# Reading an antibody interface on PqqD

The surface covered by this antibody Fv was a largely helical face of coenzyme PQQ synthesis protein D (PqqD) from Eubacteriales, with nonpolar side chains in the middle and charged ones around the rim. All structures and binding outcomes here came from computation, not measurement.

Target sequence: MDRNTLIHLKKQISVTDLSGEKVMIDFDSGKYYMLKGVGNDIWDLIQSDITAGEIINKLLSEYDVTEDVCTSSVFTFLTKLKEIEFID

Starting design: VH: EVQLVESGGGLVQPGGSLRLSCAASGFKLGDFYSHWVRQAPGKGLEWLGEIDTKDGDTDYADSVKGRFTISADTSKNTAYLQMNSLRAEDTAVYYCARSTGIMPGLGLQYWGQGTLVTVSS VL: DIQMTQSPSSLSASVGDRVTITCRASQDIDDELAWYQQKPGKAPKLLIYSASSLQSGVPSRFSGSGSGTDFTLTISSLQPEDFATYYCQQEYDYPYTFGQGTKVEIK

A model of the two together, with the target as the first chain:
Amino acid sequence: MDRNTLIHLKKQISVTDLSGEKVMIDFDSGKYYMLKGVGNDIWDLIQSDITAGEIINKLLSEYDVTEDVCTSSVFTFLTKLKEIEFID
Amino acid sequence: EVQLVESGGGLVQPGGSLRLSCAASGFKLGDFYSHWVRQAPGKGLEWLGEIDTKDGDTDYADSVKGRFTISADTSKNTAYLQMNSLRAEDTAVYYCARSTGIMPGLGLQYWGQGTLVTVSS
Amino acid sequence: DIQMTQSPSSLSASVGDRVTITCRASQDIDDELAWYQQKPGKAPKLLIYSASSLQSGVPSRFSGSGSGTDFTLTISSLQPEDFATYYCQQEYDYPYTFGQGTKVEIK
């Protein structure tokens, strides 16, 4: 995972809003995943193809956060999405 | 760079109380989870509890429930561990740690260097 | 509480060896397991989360596998800086218990 990695949703995922948080349901595995806070923002950004670097830059413009913290947090989340086969 | 710095450790007698602080230097990316983990000398890691800074919800390990209280002051980017009714077996290095508020279950990404608490007569 | 049992408790290995550490949960924890490295006098460092996801900045010689109750941390080619104690932790249910640790020493 690096800033040039293109983020592309591999499949359509059912999402339900519960009290302002997204719950993602993967019917292939039968598992649920909850998104909180900034996770909702990242999820919205990846609904269209976008690079990891573009996600980081958007978050840096919206949050008072250091580049290192933002990059690490984004990579941690996107790596999880890749492992559960939500993104390529 | 994010740094977590624990403070407030020291020598205390059994039955005593101590308050640990965990201050972050750097900025946070939204809400987060703050955890406390301790390690007795020569022993393994023991998770003590967590606070969700969004709503103040806490959870504790049975070994400390009722004696320890976790709180946070988000305006100071600081978490606290209030320790009451201390026992000799509470002697340990106390770490604070944080996990991102993006999604649960992504591990503890940030750790402080620890502060030593010694409970001895 | 979910008990996490690591094997072995300690091992000796040479630089270049393939090292395997296992972690067993007392119940199904799905993939909600993290691995940490701790060097003497230092705080733990996250290596692997969600059983198999490599944390940013961690060398690719580290890998994790497993789901359910049985999990493995593998170091494909041990380096001098990898001599440390390794802990697993489950994040499936409170309290988020750690394994007892595995010490990796130089042979």

Numbering ran sequentially along each chain, without an antibody numbering scheme. Each candidate was compared with the baseline, the best design up to that point.

## 1. Heavy-chain p.Ile102Pro

In CDR-H3, heavy-chain Ile102 rested against target Val38, Gly39, Ser73 and Phe77, and its backbone hydrogen-bonded to that of Lys36. With proline there, the candidate came out far behind in the prediction. No reliable pose emerged, perhaps because proline restricts the backbone and lacks an amide hydrogen.

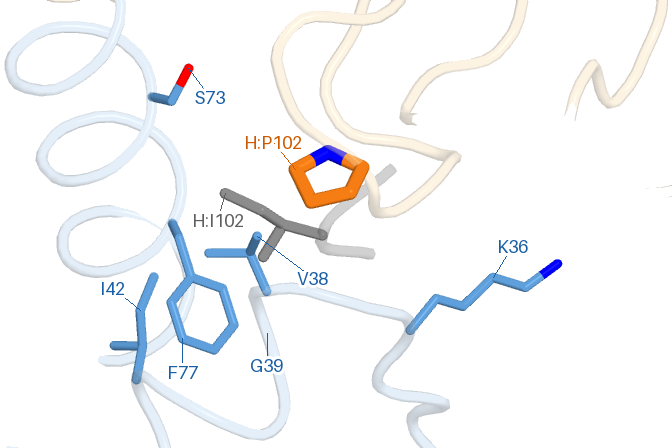
Heavy-chain p.Ile102Pro overlaid on the earlier pose near target Lys36 and Phe77, with the old side chain gray, the new orange and target residues blue. Each close-up shows one of several predicted models, with close polar atoms joined by dashes; the text goes by what most predictions agree on, which may be fewer bonds.

## 2. Heavy-chain p.Ile102Val

The same isoleucine, in the same nonpolar patch, was shortened to valine. Predicted binding hardly moved, and the baseline stayed. Valine kept the backbone bond but lost target Ser73, which heavy-chain Thr100 now hydrogen-bonded, possibly compensating.

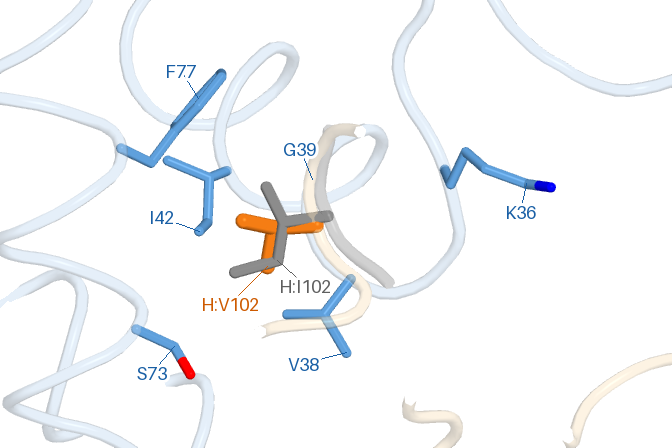
Heavy-chain p.Ile102Val beside target Val38, Ser73 and Phe77.

## 3. Light-chain p.Ser52Arg

Light-chain Ser52, in CDR-L2, hydrogen-bonded to Glu83 on a target helix. Arginine was predicted to strengthen binding and entered the baseline. It lay against Glu83 and formed a salt bridge, so its reach and positive charge probably suited this acidic edge.

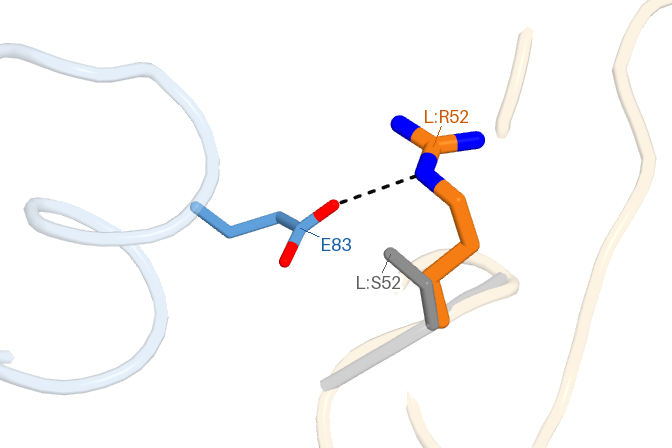
Light-chain p.Ser52Arg beside target Glu83.

## 4. Heavy-chain p.Gly26Asp and p.Ile102Phe

Heavy-chain Gly26, in CDR-H1, made a backbone hydrogen bond to target Thr66, while Ile102 still occupied the nonpolar patch. The pair came out ahead in the prediction, and both were carried forward.

Asp26 only grazed the target. Phe102 retained the isoleucine's contacts and also reached target Ile42. Fuller packing was a plausible explanation, though this candidate could not separate the substitutions.

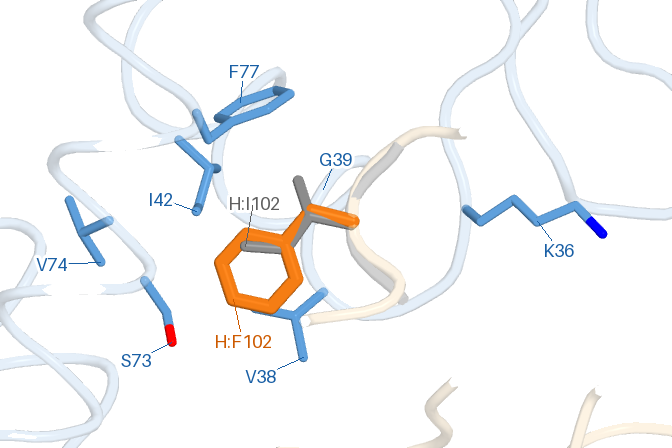
Heavy-chain p.Ile102Phe among target Val38, Ile42, Ser73 and Phe77.

## 5. Light-chain p.Asp31Glu

Light-chain Asp31, in CDR-L1, was by now only brushing target Lys31 and Lys80. Glutamate left the prediction about level and was not kept. It formed a salt bridge with target Lys31, but water may have offset the benefit.

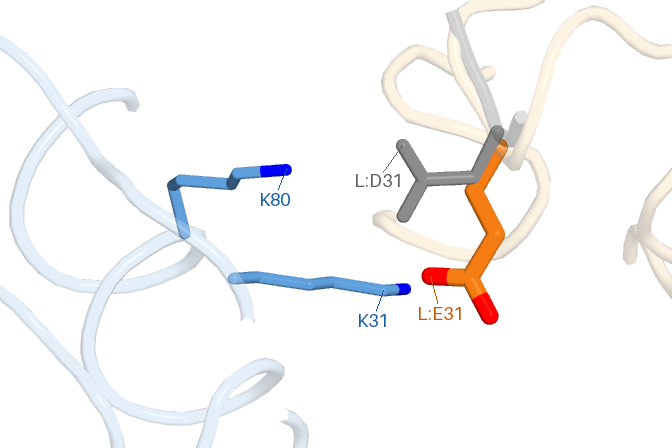
Light-chain p.Asp31Glu near target Lys31 and Lys80.

## 6. Heavy-chain p.Asp26Thr and light-chain p.Arg52Trp

Heavy-chain Asp26 skimmed target Thr66 and Val69, while light-chain Arg52 paired with Glu83. This candidate was predicted to weaken binding and was dropped. Thr26 remained peripheral, and Trp52 scarcely met Glu83. The missing salt bridge was a likely cause, though neither substitution was tested alone.

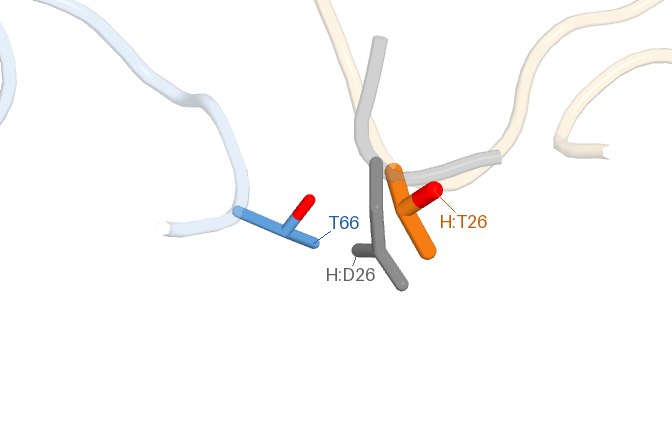
Heavy-chain p.Asp26Thr beside target Thr66.

## 7. Heavy-chain p.Phe27Met and p.Tyr110Phe

Heavy-chain Phe27, in CDR-H1, leaned on target Val69, and Tyr110, in CDR-H3, hydrogen-bonded to Ser73. The prediction put this candidate ahead, making it the baseline.

Met27 stayed against Val69, and Phe110, lacking the hydroxyl, settled against Val69 and Ser72. Nonpolar cover may have suited this stretch of target helix, although the credit could not be divided here.

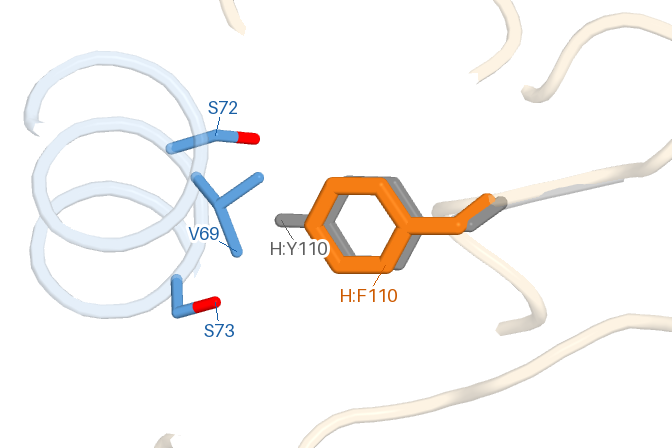
Heavy-chain p.Tyr110Phe near target Val69, Ser72 and Ser73.

## 8. Heavy-chain p.Asp26Gly

In this baseline, heavy-chain Asp26 touched target Thr66 and shared a backbone hydrogen bond with it, while sitting near Asp64. Restoring glycine was predicted to strengthen binding, and it was retained.

The backbone bond survived without the neighboring negative charges, which probably explained the gain. In hindsight, Phe102 looked the likelier contributor to candidate 4.

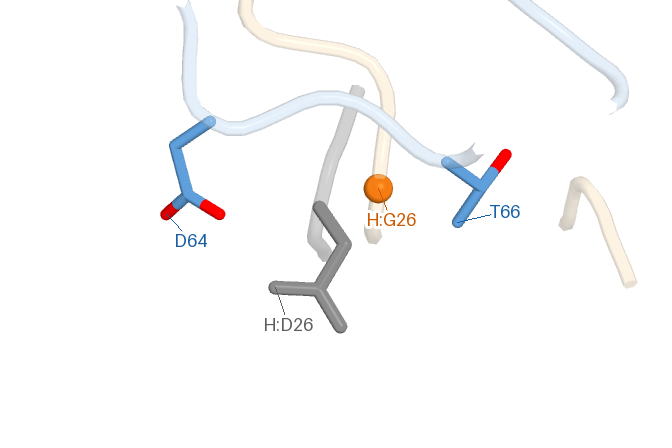
Heavy-chain p.Asp26Gly near target Asp64 and Thr66.

## 9. Light-chain p.Asp31Glu

This substitution returned on a baseline where light-chain Asp31 formed a salt bridge with target Lys31. Predicted binding was essentially unchanged, so aspartate stayed. Glutamate now made only glancing contact, while light-chain Gln55 gained a hydrogen bond to target Ser72. Whether made or lost, the bridge seemed to matter little.

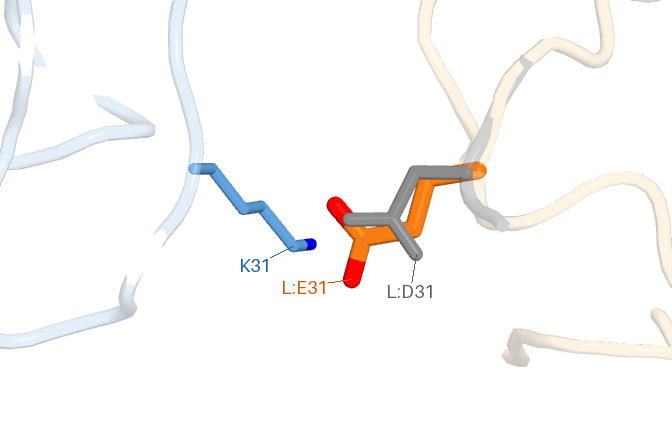
Light-chain p.Asp31Glu near target Lys31.

## 10. Heavy-chain p.Lys28Leu and p.Leu106Phe

Heavy-chain Lys28 lay against target Asp64, their backbones hydrogen-bonded. Leu106, in CDR-H3, covered target Thr76, Phe77 and Lys80. Together, the substitutions were predicted to weaken binding greatly and were discarded.

Phe106 kept the same partners, but Leu28 lost Asp64, and heavy-chain Gly26 and Met27 lost their contacts too. CDR-H1 appeared to have loosened, though either substitution could have been responsible.

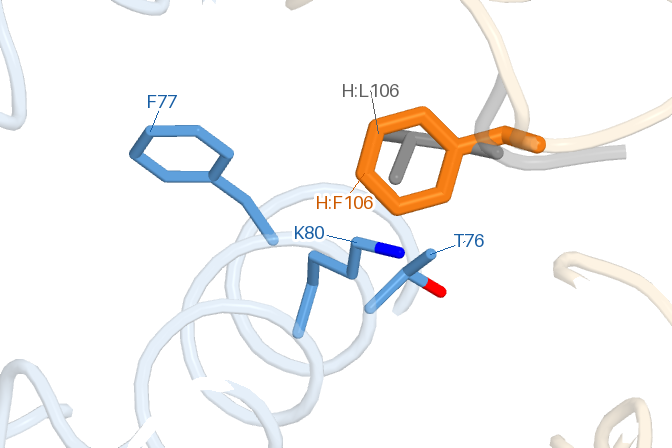
Heavy-chain p.Leu106Phe against target Thr76, Phe77 and Lys80.

## 11. Heavy-chain p.Tyr33Ser and light-chain p.Ser50Gln

Heavy-chain Tyr33, in CDR-H1, lightly touched target Lys36. Light-chain Ser50, in CDR-L2, nestled against target Lys80 and hydrogen-bonded to it. The candidate fell behind in the prediction and was set aside. Gln50 preserved the serine's interactions, and Ser33 had no lasting target contact, so the contacts offered little explanation.

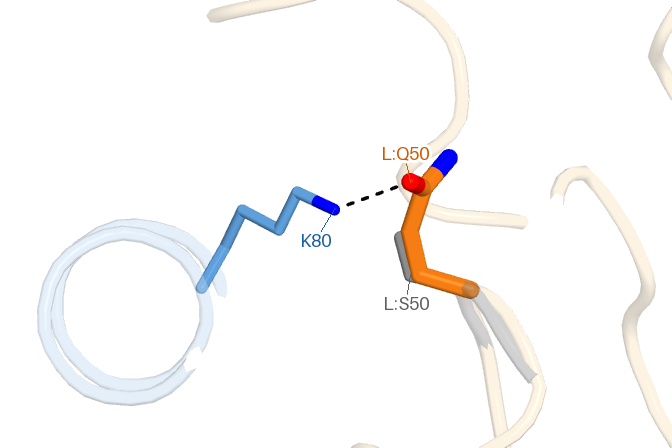
Light-chain p.Ser50Gln beside target Lys80.

## 12. Heavy-chain p.Met27Leu and light-chain p.Ser50His

Heavy-chain Met27 rested on target Val69, and light-chain Ser50 held Lys80. Predicted binding weakened sharply, leaving the baseline in place. Without a dependable pose, neither substitution could be blamed, although a branched leucine or a histidine ring might have fitted poorly.

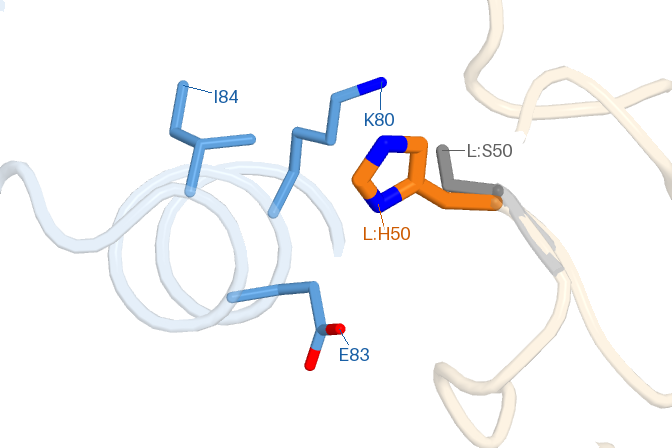
Light-chain p.Ser50His near target Lys80, Glu83 and Ile84.

## 13. Heavy-chain p.Met27Phe and light-chain p.Arg52Asp

Heavy-chain Met27 again started on target Val69, with light-chain Arg52 bridging to Glu83. This pair finished far behind in the prediction and was not adopted. Phe27 still met Val69, but Asp52 placed a negative charge beside Glu83. Turning attraction into repulsion probably contributed.

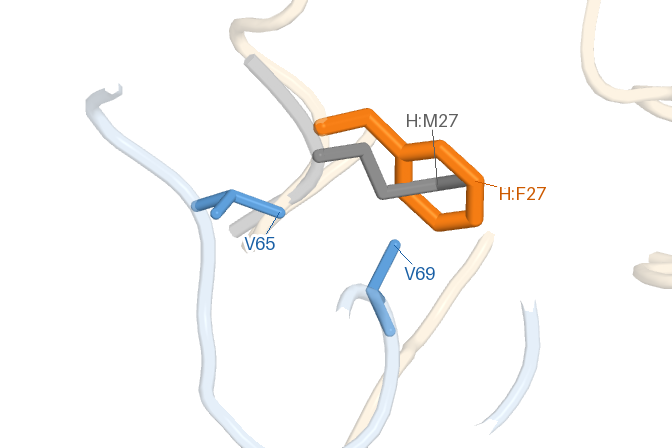
Heavy-chain p.Met27Phe near target Val65 and Val69.

## 14. Light-chain p.Ser53Tyr

Light-chain Ser53, in CDR-L2, sat at the fringe of target Thr79, Lys80 and Glu83. Tyrosine was predicted to weaken binding severely, so serine remained. The model found no trustworthy pose, perhaps because there was too little room for a ring beside the helix.

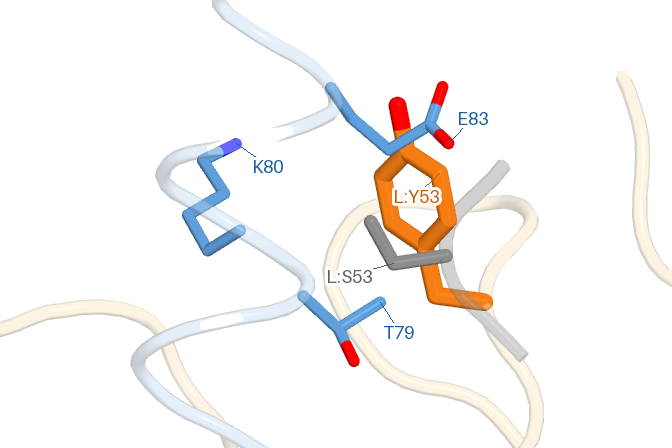
Light-chain p.Ser53Tyr near target Thr79, Lys80 and Glu83.

## 15. Heavy-chain p.Gly101Asn and p.Leu106Ile

Within CDR-H3, heavy-chain Gly101 grazed target Lys36 and Gly37, while Leu106 spanned Thr76, Phe77 and Lys80. The prediction placed this candidate far behind, and it went no further.

Asn101 added no firm contact, Ile106 kept only Thr76, and heavy-chain Gln109 lost that threonine. Isoleucine's earlier branch may have spoiled the packing, or the loop may have needed glycine's flexibility.

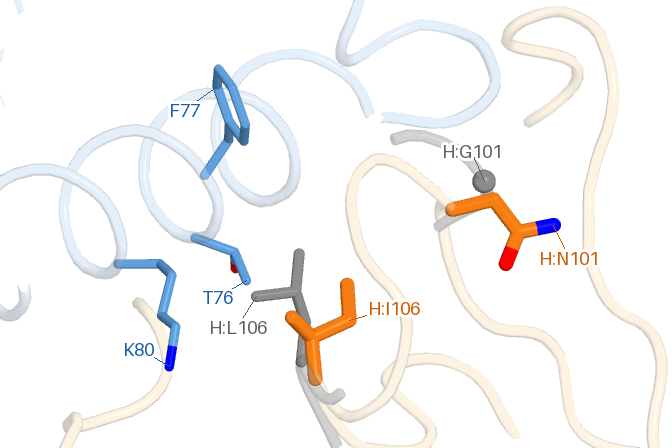
Heavy-chain p.Leu106Ile, made with p.Gly101Asn, near target Thr76, Phe77 and Lys80.

## 16. Heavy-chain p.Met27Phe

Heavy-chain Met27, the partner of target Val69, was now changed alone. Phenylalanine came out behind in the prediction, and methionine stayed. Both touched Val69, so contacts did not explain the difference, though methionine's flexibility might have allowed a closer fit. The larger loss in candidate 13 suggested that light-chain Asp52 had carried its own cost.

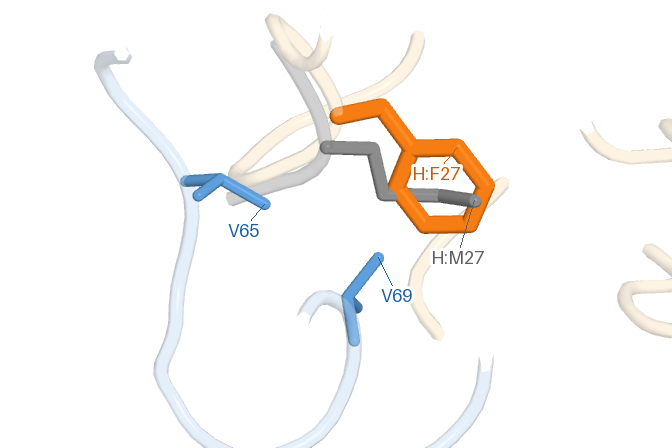
Heavy-chain p.Met27Phe beside target Val65 and Val69.

## 17. Heavy-chain p.Lys54Gly and light-chain p.Leu54Val

Heavy-chain Lys54, in CDR-H2, had only slight contact with target Glu21, as did light-chain Leu54, in CDR-L2, with Thr79. These substitutions were predicted to strengthen binding, and both joined the baseline.

Gly54 had no persistent contact and Val54 remained marginal, but heavy-chain Pro104 gained packing against target Met34. The effect may have been indirect, and it could not be assigned to either substitution.

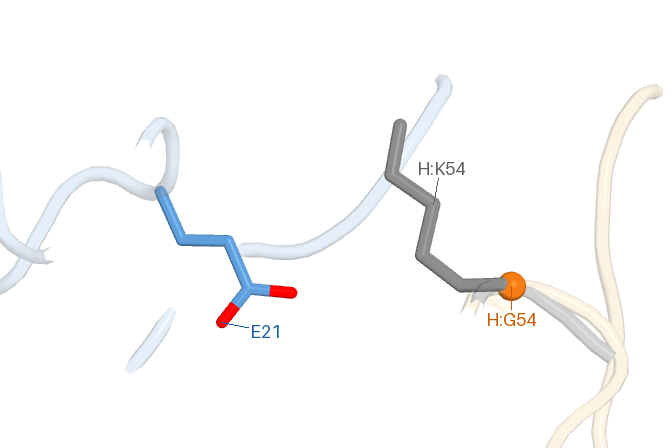
Heavy-chain p.Lys54Gly near target Glu21.

## What the predictions favored on PqqD

Candidate 17 was the best overall, far ahead of the start in the prediction and with a confidently modelled interface. It carried heavy-chain p.Phe27Met, p.Lys54Gly, p.Ile102Phe and p.Tyr110Phe, plus light-chain p.Ser52Arg and p.Leu54Val.

Final design: VH: EVQLVESGGGLVQPGGSLRLSCAASGMKLGDFYSHWVRQAPGKGLEWLGEIDTGDGDTDYADSVKGRFTISADTSKNTAYLQMNSLRAEDTAVYYCARSTGFMPGLGLQFWGQGTLVTVSS VL: DIQMTQSPSSLSASVGDRVTITCRASQDIDDELAWYQQKPGKAPKLLIYSARSVQSGVPSRFSGSGSGTDFTLTISSLQPEDFATYYCQQEYDYPYTFGQGTKVEIK

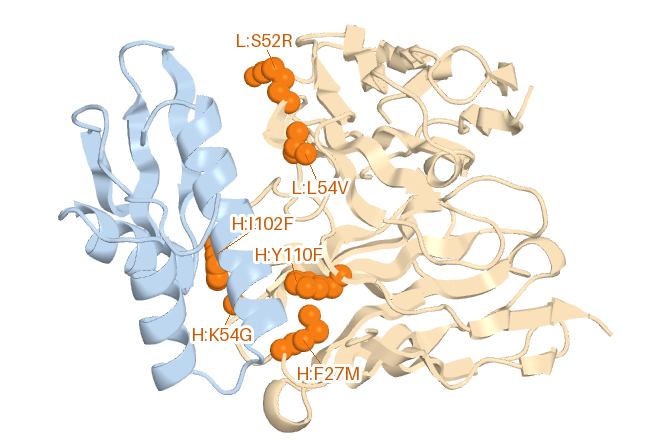
The final complex, with the target pale blue, the binder pale orange and side chains differing from the start as orange spheres.

At the center, the predictions favored nonpolar packing. Heavy-chain Phe102 covered target Val38, Gly39, Ile42, Ser73 and Phe77 while bonding to the Lys36 backbone, and heavy-chain Leu106 spanned Thr76, Phe77 and Lys80. Around target Val69, the favored design placed a flexible heavy-chain Met27 beside an aromatic Phe110.

At the rim, the predictions favored a positive side chain at light-chain 52, facing target Glu83, and glycine rather than aspartate at heavy-chain 26, near Asp64. Heavy-chain Gly26 and Lys28 held that target loop through backbone bonds. Small, polar light-chain Ser50 bonded to target Lys80, while the acidic heavy-chain Asp52 and light-chain Asp30 paired with Lys36 and Lys31.

The predictions argued against proline at heavy-chain 102, phenylalanine at heavy-chain 27, tyrosine at light-chain 53, and acidic side chains facing the target's own. Replacing heavy-chain Lys28, Gly101 or Leu106, or light-chain Ser50, also looked risky, although those substitutions were only tested in pairs.